The target is a sulfur metabolism protein of the DsrH/TusB family from Alteromonas, or possibly one domain of it. The binder is an antibody Fv with a heavy chain (HC) and a light chain (LC), each numbered sequentially along the sequence shown.

Target sequence: MLYTIRHAQLVAWQKSILEKLTSNDCVIFAEDGVYCLREKVLSGNANVYAIKQDCVSRGIDTSKAELIDYDKWVTLSTIQQHWLNL

Starting antibody: VH: QVQLVQSGAEVKKPGASVKVSCKASGYTLTDSYINWVRQAPGQGLEWIGVIDFEDGDTWLDQKFKDRVTITVDKSTSTAYMELSSLRSEDTAVYYCARNRKTNSMLRYWGQGTLVTVSS VL: EIVLTQSPATLSLSPGERATLSCRASESDSESLPLMLNWFQQKPGQPPKLLIHANALLESGVPSRFSGSGSGTDFTLTISSLEPEDFAVYFCQQTYNYPRTFGGGTKVEIK

Here is the predicted structure of the unmutated complex.
């Protein structure tokens, strides 16, 4: 499943979902969601991505996620059958 | 610039052991998994196992479980793979490769270490 | 353990031709979860180089003539027009579970 995070803070139920993800899951931090990367993000075994433009424009350290552009986000969205905004 | 530098080539006799080192240069390995992969001459890639650099937890392919030990030394940013009871079919190039804990992408590879087991 | 079968073992082509490399997984839980593959290029005397992850996402610096596709158990690497530097061995890899496994490789060689 593709999980997209667009808000700067995660609440307890969102963190609980992310901690249980597997390698079949992808997590994308986009827009203000990239602010979550200032702290440790528990994402289980998921592949973790962040939108490069959103990180650069906000001065966010990207060591905790794979940087992708919007074109790669679209590609990833076509691979994953199910999407969820958290 | 992330670089993994491995120890030099080794020639061993059957029944011996070999220990290959993999040292990180230009970064720390604290958020890393270090994988070991081998390739016999003219053959494909064979995954051996992985270690969590932070806590030392390992996962090994069952084919190697009895003969392989993977360890880390955090103070030197170095991972080690030791293969015991060497056979001629263990002749291969041994690679270390790193992925971050947040993904499965083997983007950074060591240069490889040739281990030759003479019969 | 997931076994990856690559075909063909050898692909003999000329520069400018299209290369199509296949990777098939022996077992998939894809009825519930999609399998995701990485693709590597390897030249003699060099370590493998990651080209594509998550079936279709190109690594930085990889030319746009490379593309990946597929889902479930059937995956393809395509090189739209072969350049001299593309003659190499290509491996697929699954990262769904342990042990991690690679396909047997497809050698792309000059005709």

The site spans the target's strand residues Asn47 to Tyr49 and Glu66, a helical patch of Lys72, Thr75, Leu76 and Ile79, and nearby loops that include Ser23 and Asn24. At the start, CDR-H3 lies against the strands, CDR-L2 rests on the helix, and CDR-L1 and CDR-L3 meet the loop around Asn24.

All structures and binding outcomes here are computational estimates, and none has been measured. Each variant is built on and compared with the best design so far, called the parent.

## Variant 1: LC A56M

The swap LC A56M is predicted to bind more weakly than the parent. Ala56, in CDR-L2, only grazes the target's Thr75 and Ile79. Methionine could in principle reach further onto this partly nonpolar helix, but the complex no longer settles into a reliable pose. There may be less room here than the light contact suggests, and alanine stays.

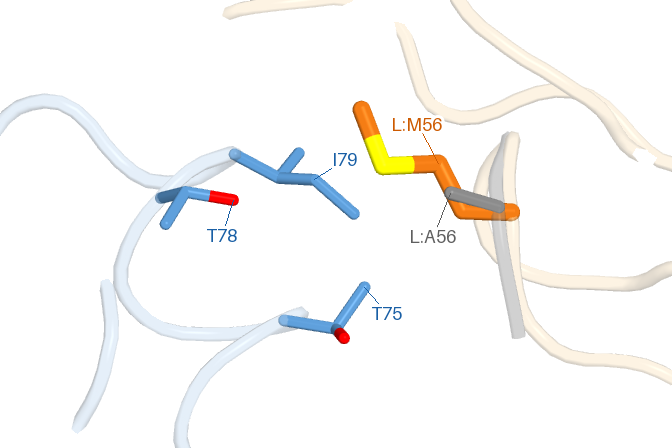
LC A56M beside the target's Thr75, Thr78 and Ile79, with the old side chain in gray, the new one in orange and target residues in blue. Dashes in these pictures mark polar contacts in a single prediction; the text counts only contacts that most of the models share.

## Variant 2: HC M105K

With HC M105K, the antibody ranks lower. Met105 in CDR-H3 packs against the target's Glu66, so a positive charge looks like a natural partner. However, Glu66 already forms a salt bridge with HC Arg107, and the lysine variant cannot be placed on the target with confidence. The swap is dropped.

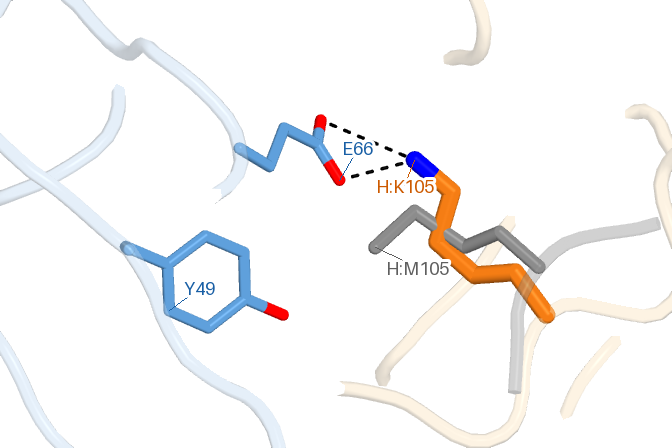
HC M105K with the target's Tyr49 and Glu66.

## Variant 3: HC M105R

HC M105R underperforms the parent in silico. Arginine offers a longer reach and more hydrogen-bond donors than lysine, yet it also leaves the binding mode uncertain. Together, the two results suggest that methionine's neutral packing on the target's Glu66 suits this spot better than another positive charge near HC Arg107. Met105 remains.

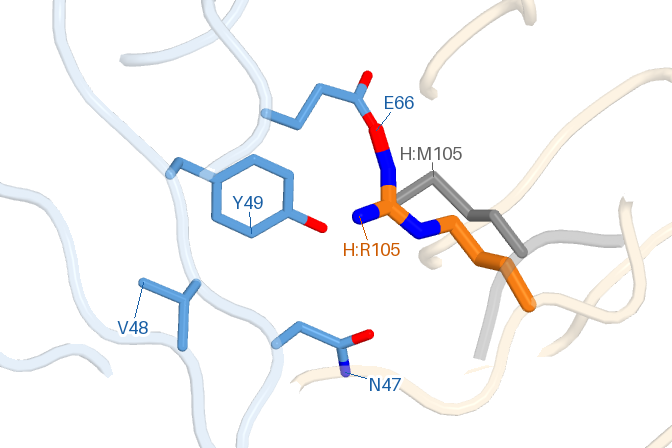
HC M105R near the target's Asn47, Val48, Tyr49 and Glu66.

## Variant 4: LC L33G and LC A56F

Combining LC L33G with LC A56F weakens predicted binding. Glycine removes the CDR-L1 side chain that packs on the target's Asn24 and makes the loop more flexible, while phenylalanine puts a bulky ring beside the target's helix. No dependable pose emerges, and either swap could be responsible, so neither is kept.

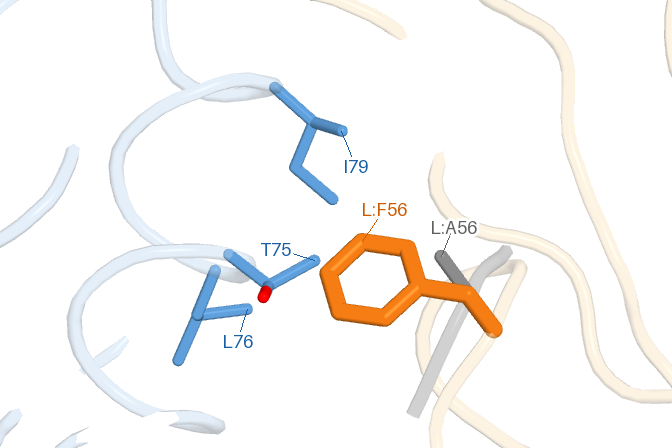
LC A56F next to the target's Thr75, Leu76 and Ile79.

## Variant 5: LC L33P

On its own, LC L33P is predicted to bind more tightly. Where leucine packed on the target's Asn24, proline makes a hydrogen bond to it through the backbone. Its neighbors also engage: LC Leu35 gains a backbone hydrogen bond and packing with Asn24, and LC Met36 now packs on the target's Ile79.

Proline restricts backbone rotation, so it may hold CDR-L1 in a shape that fits this surface. This variant becomes the parent.

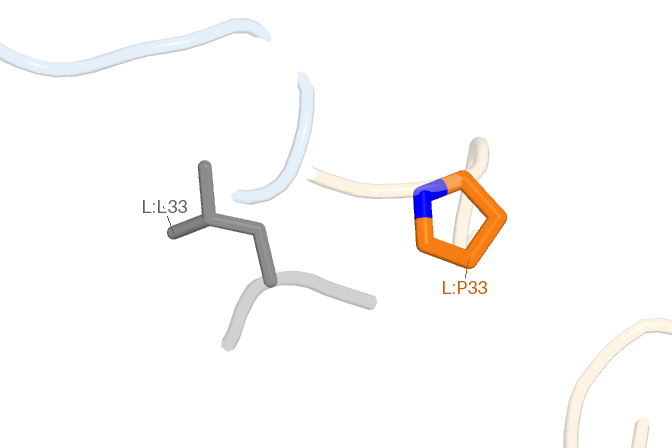
LC L33P, with the old binder laid onto the new pose and no target residue close enough to be drawn.

## Variant 6: HC T102N and LC A56M

The pair HC T102N and LC A56M ranks far below the new parent. Thr102 in CDR-H3 packs on the target's Val48 and shares a backbone-to-backbone hydrogen bond with it, while LC Ala56 now packs on the target's Ile79. With both replaced, the model offers no trustworthy arrangement of the complex. This result alone cannot divide the blame, and the parent stands.

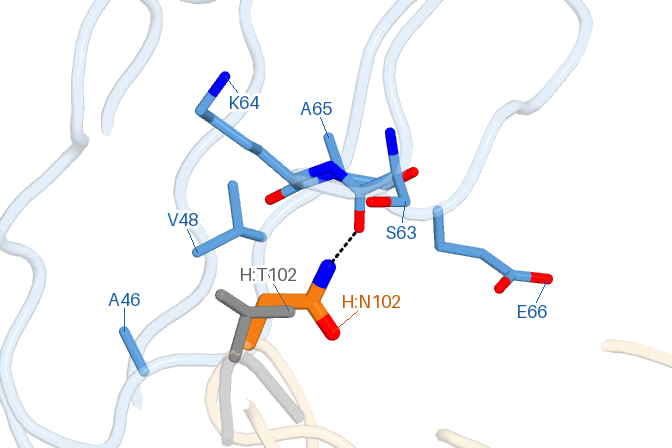
HC T102N among the target's Ala46, Val48 and Ser63 to Glu66.

## Variant 7: LC A56M

Made alone on the Pro33 parent, LC A56M is predicted to bind far more weakly. Alanine's packing on the target's Ile79 again gives way to an unresolved pose, probably because a methyl group fits against the helix where a long side chain does not. This swap is enough to produce a loss as large as that of variant 6, which therefore says little about HC Asn102. Ala56 is retained.

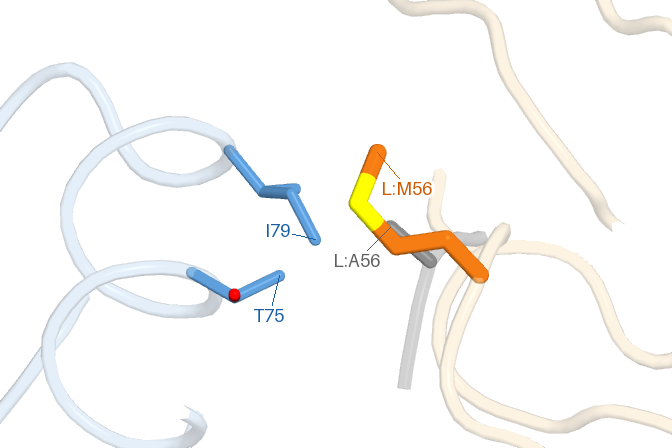
LC A56M facing the target's Thr75 and Ile79.

## Variant 8: HC T102N and LC N55F

Together, HC T102N and LC N55F underperform in silico. Asn102 keeps the backbone bond and packing with the target's Val48 and adds hydrogen bonds to Ser43 and the backbone of Lys64. In CDR-L2, Phe55 packs on the target's Ile79, which asparagine only brushed.

Elsewhere, HC Arg100 loses its bond to the target's Ser63 backbone, and LC Pro33 and Leu35 lose theirs to Asn24. These losses may outweigh the local gains, but they cannot be assigned to either swap. Both swaps are set aside.

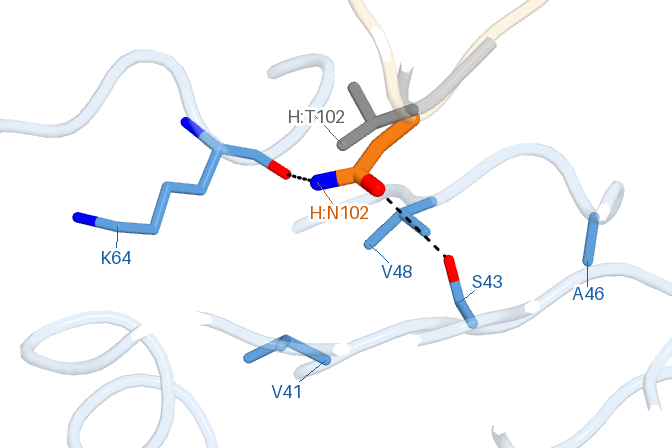
HC T102N with the target's Val41, Ser43, Ala46, Val48 and Lys64.

## Variant 9: LC Y98H

Predicted binding falls sharply with LC Y98H. Tyr98 in CDR-L3 has no steady contact with the target, yet the histidine variant lacks a convincing pose. The contacts do not explain this. The larger ring may support the antibody's own loops, and tyrosine is kept.

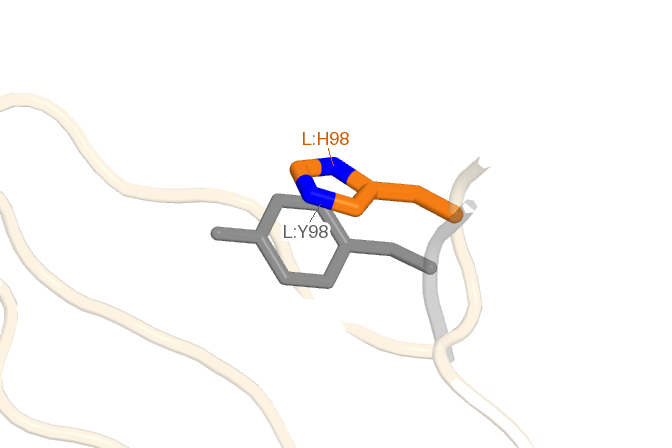
LC Y98H, with no target residue near enough to be drawn.

## Variant 10: LC M36N

LC M36N ranks lower than the parent. Met36 in CDR-L1 packs on the target's Asn24, Cys26 and Ile79, and the shorter, polar asparagine trades that for a hydrogen bond to the Ser23 backbone. LC Leu35 shifts onto the target's Ile79 and Gln80, losing its packing on Asn24, and the backbone bonds from Pro33 and Leu35 to Asn24 disappear. In this parent, the new bond seems too little return for unseating the loop, so the swap is not adopted.

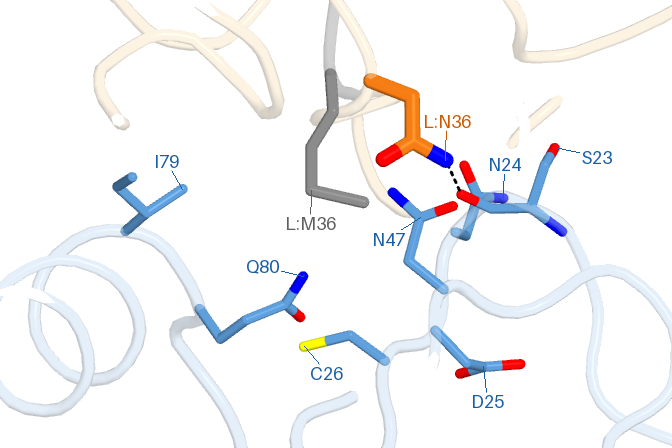
LC M36N amid the target's Ser23 to Cys26, Asn47, Ile79 and Gln80.

## Variant 11: HC T102N and LC P99L

HC T102N paired with LC P99L outperforms the parent in silico. Asn102 preserves threonine's contacts with the target's Val48 and adds hydrogen bonds to the backbone of Gly44 and Ala46. An amide, able to donate and accept hydrogen bonds, suits such an exposed loop backbone.

Neither proline nor leucine at LC position 99 touches the target steadily, but the swap may relax CDR-L3. Nearby, LC Asn97 gains a backbone bond to the target's Ser23 and LC Tyr98 packs on Asn45, while in CDR-L2, Asn55 settles on Ile79. Lost are the bonds from HC Arg100 to Ser63 and from LC Pro33 to Asn24, along with HC Met105's packing on Glu66. The credit belongs to the pair, and both swaps enter the new parent.

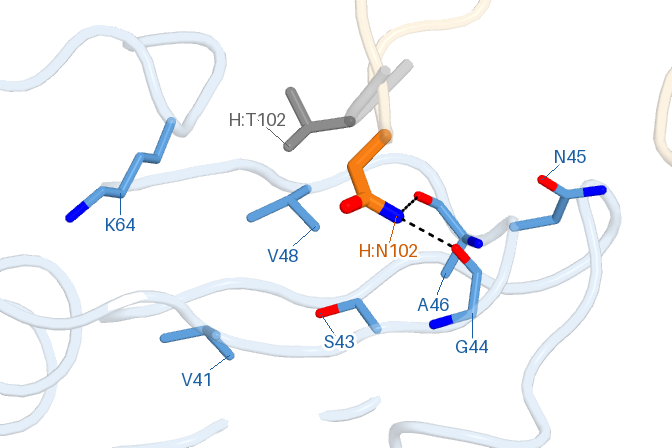
HC T102N against the target's Val41, Ser43 to Ala46, Val48 and Lys64.

## Variant 12: HC R107Y

The swap HC R107Y is predicted to bind much more weakly. Arg107 in CDR-H3 forms a salt bridge with the target's Glu66, and tyrosine can offer only a neutral hydrogen bond in its place. HC Asn102 also loses its bonds to the Gly44 and Ala46 backbone. The charge appears important, perhaps all the more because LC Glu59 lies close to Glu66 and would repel it. Arginine stays.

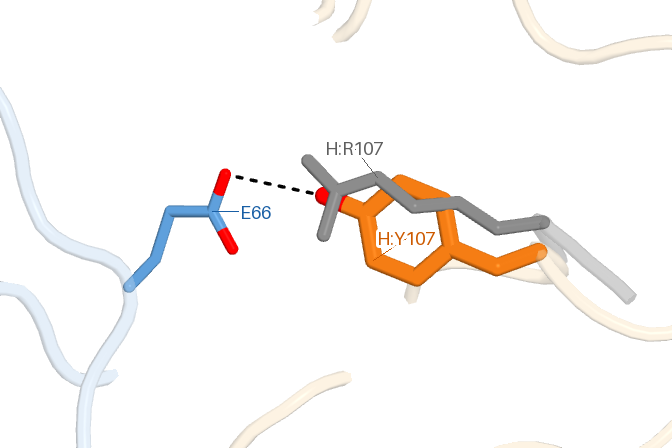
HC R107Y and the target's Glu66.

## Variant 13: HC N102T and LC T95S

A variant carrying HC N102T and LC T95S ranks lower. The restored threonine holds on to the target's Val48 and packs on Lys64, and HC Arg100 regains its bond to the Ser63 backbone, but the bonds to Gly44 and Ala46 are gone. In CDR-L3, Ser95 makes the same backbone bond to the target's Ser23 as threonine did. The pattern is consistent with a useful role for Asn102, although the missing methyl group at LC position 95 could also matter. The parent is unchanged.

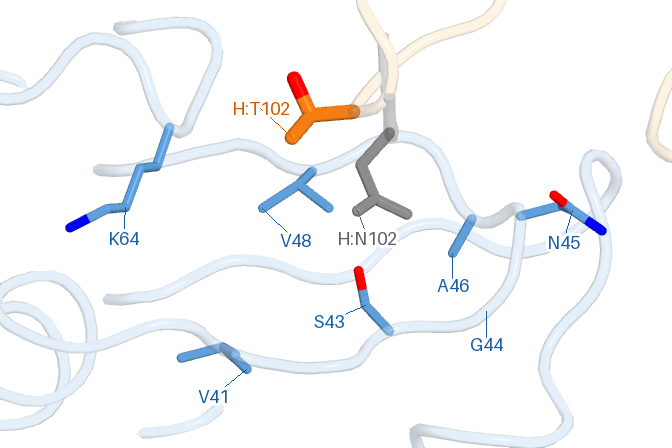
HC N102T beside the target's Val41, Ser43 to Ala46, Val48 and Lys64.

## Variant 14: LC M36N

On the current parent, LC M36N is predicted to bind more tightly. Here Met36 only skims the target around Asn24, Cys26 and Ile79, and asparagine likewise just brushes Ser23 and Asn47. The clearer changes are in CDR-H3. HC Asn102 exchanges its bonds to the target's Gly44 and Ala46 for a bond to the Val41 backbone, HC Asn103 gains a hydrogen bond to Glu66, and HC Met105 packs on Glu66 again.

The same swap ranked lower in variant 10, where methionine was well packed. With little packing left to lose, a smaller residue may let the heavy chain seat better. This variant takes over as the parent.

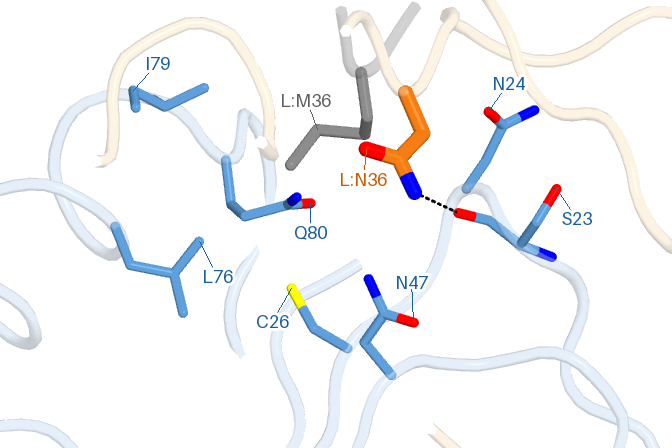
LC M36N near the target's Ser23, Asn24, Cys26, Asn47, Leu76, Ile79 and Gln80.

## Variant 15: LC H53F

LC H53F underperforms in silico. The framework residue His53 both packs on the target's Tyr49 and hydrogen-bonds to it, whereas phenylalanine can only pack. HC Asn102 moves from the target's Val41 and Ser43 back to Gly44 and Ala46. LC Tyr98 gains a bond to Asn45, but LC Asn97 loses its bond to the Ser23 backbone. A polar ring appears to suit Tyr49 better, and histidine is retained.

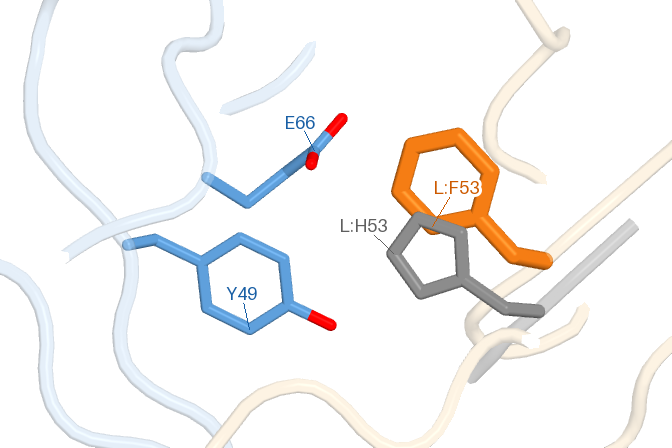
LC H53F with the target's Tyr49 and Glu66.

## The resulting design

The best design overall is variant 14, which carries HC T102N with LC L33P, M36N and P99L. It ranks far above the starting antibody, and its predicted interface is moderately confident.

Final antibody: VH: QVQLVQSGAEVKKPGASVKVSCKASGYTLTDSYINWVRQAPGQGLEWIGVIDFEDGDTWLDQKFKDRVTITVDKSTSTAYMELSSLRSEDTAVYYCARNRKNNSMLRYWGQGTLVTVSS VL: EIVLTQSPATLSLSPGERATLSCRASESDSESPPLNLNWFQQKPGQPPKLLIHANALLESGVPSRFSGSGSGTDFTLTISSLEPEDFAVYFCQQTYNYLRTFGGGTKVEIK

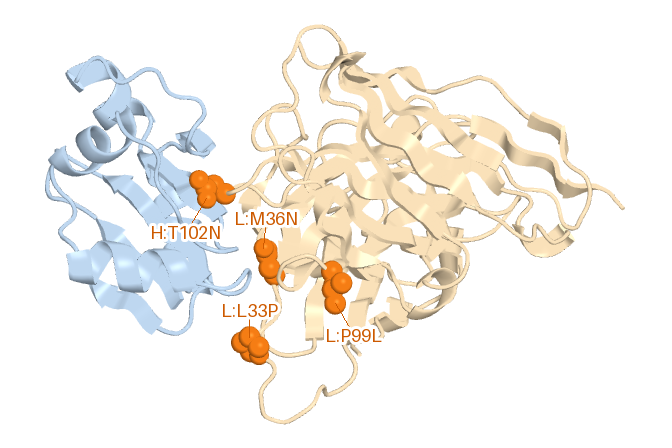
The whole final complex, with the target in pale blue, the binder in pale orange and the side chains that differ from the start as orange spheres.

## What the predictions favor

Along the target's strands, the predictions favor a CDR-H3 that hydrogen-bonds to Val48 through the backbone of HC position 102 and to Asn47 through HC Ser104. Asparagine at 102 also reaches the target's adjoining loop, though its benefit is never tested alone. Around the target's Glu66, the preferred set is a positive HC Arg107, a polar HC Asn103 and a neutral HC Met105. The target's Tyr49 is best matched by a ring that can also hydrogen-bond, as LC His53 does.

On the target's helix, LC Leu57 supplies nonpolar packing against Lys72, Thr75 and Leu76, with Asn55 on Ile79 and a small alanine at 56. The target's Ser23 and Asn24 are held by backbone bonds and packing from LC Thr95 to Asn97. Nearby, the models favor LC Pro33 and Tyr98, with Leu99 accepted alongside HC Asn102. Asparagine at LC position 36 is favored only in the background where methionine has lost its packing.

The predictions argue against bulk at LC 56, positive charge at HC 105, giving up the salt bridge at HC 107, a purely nonpolar ring at LC 53 and histidine at LC 98.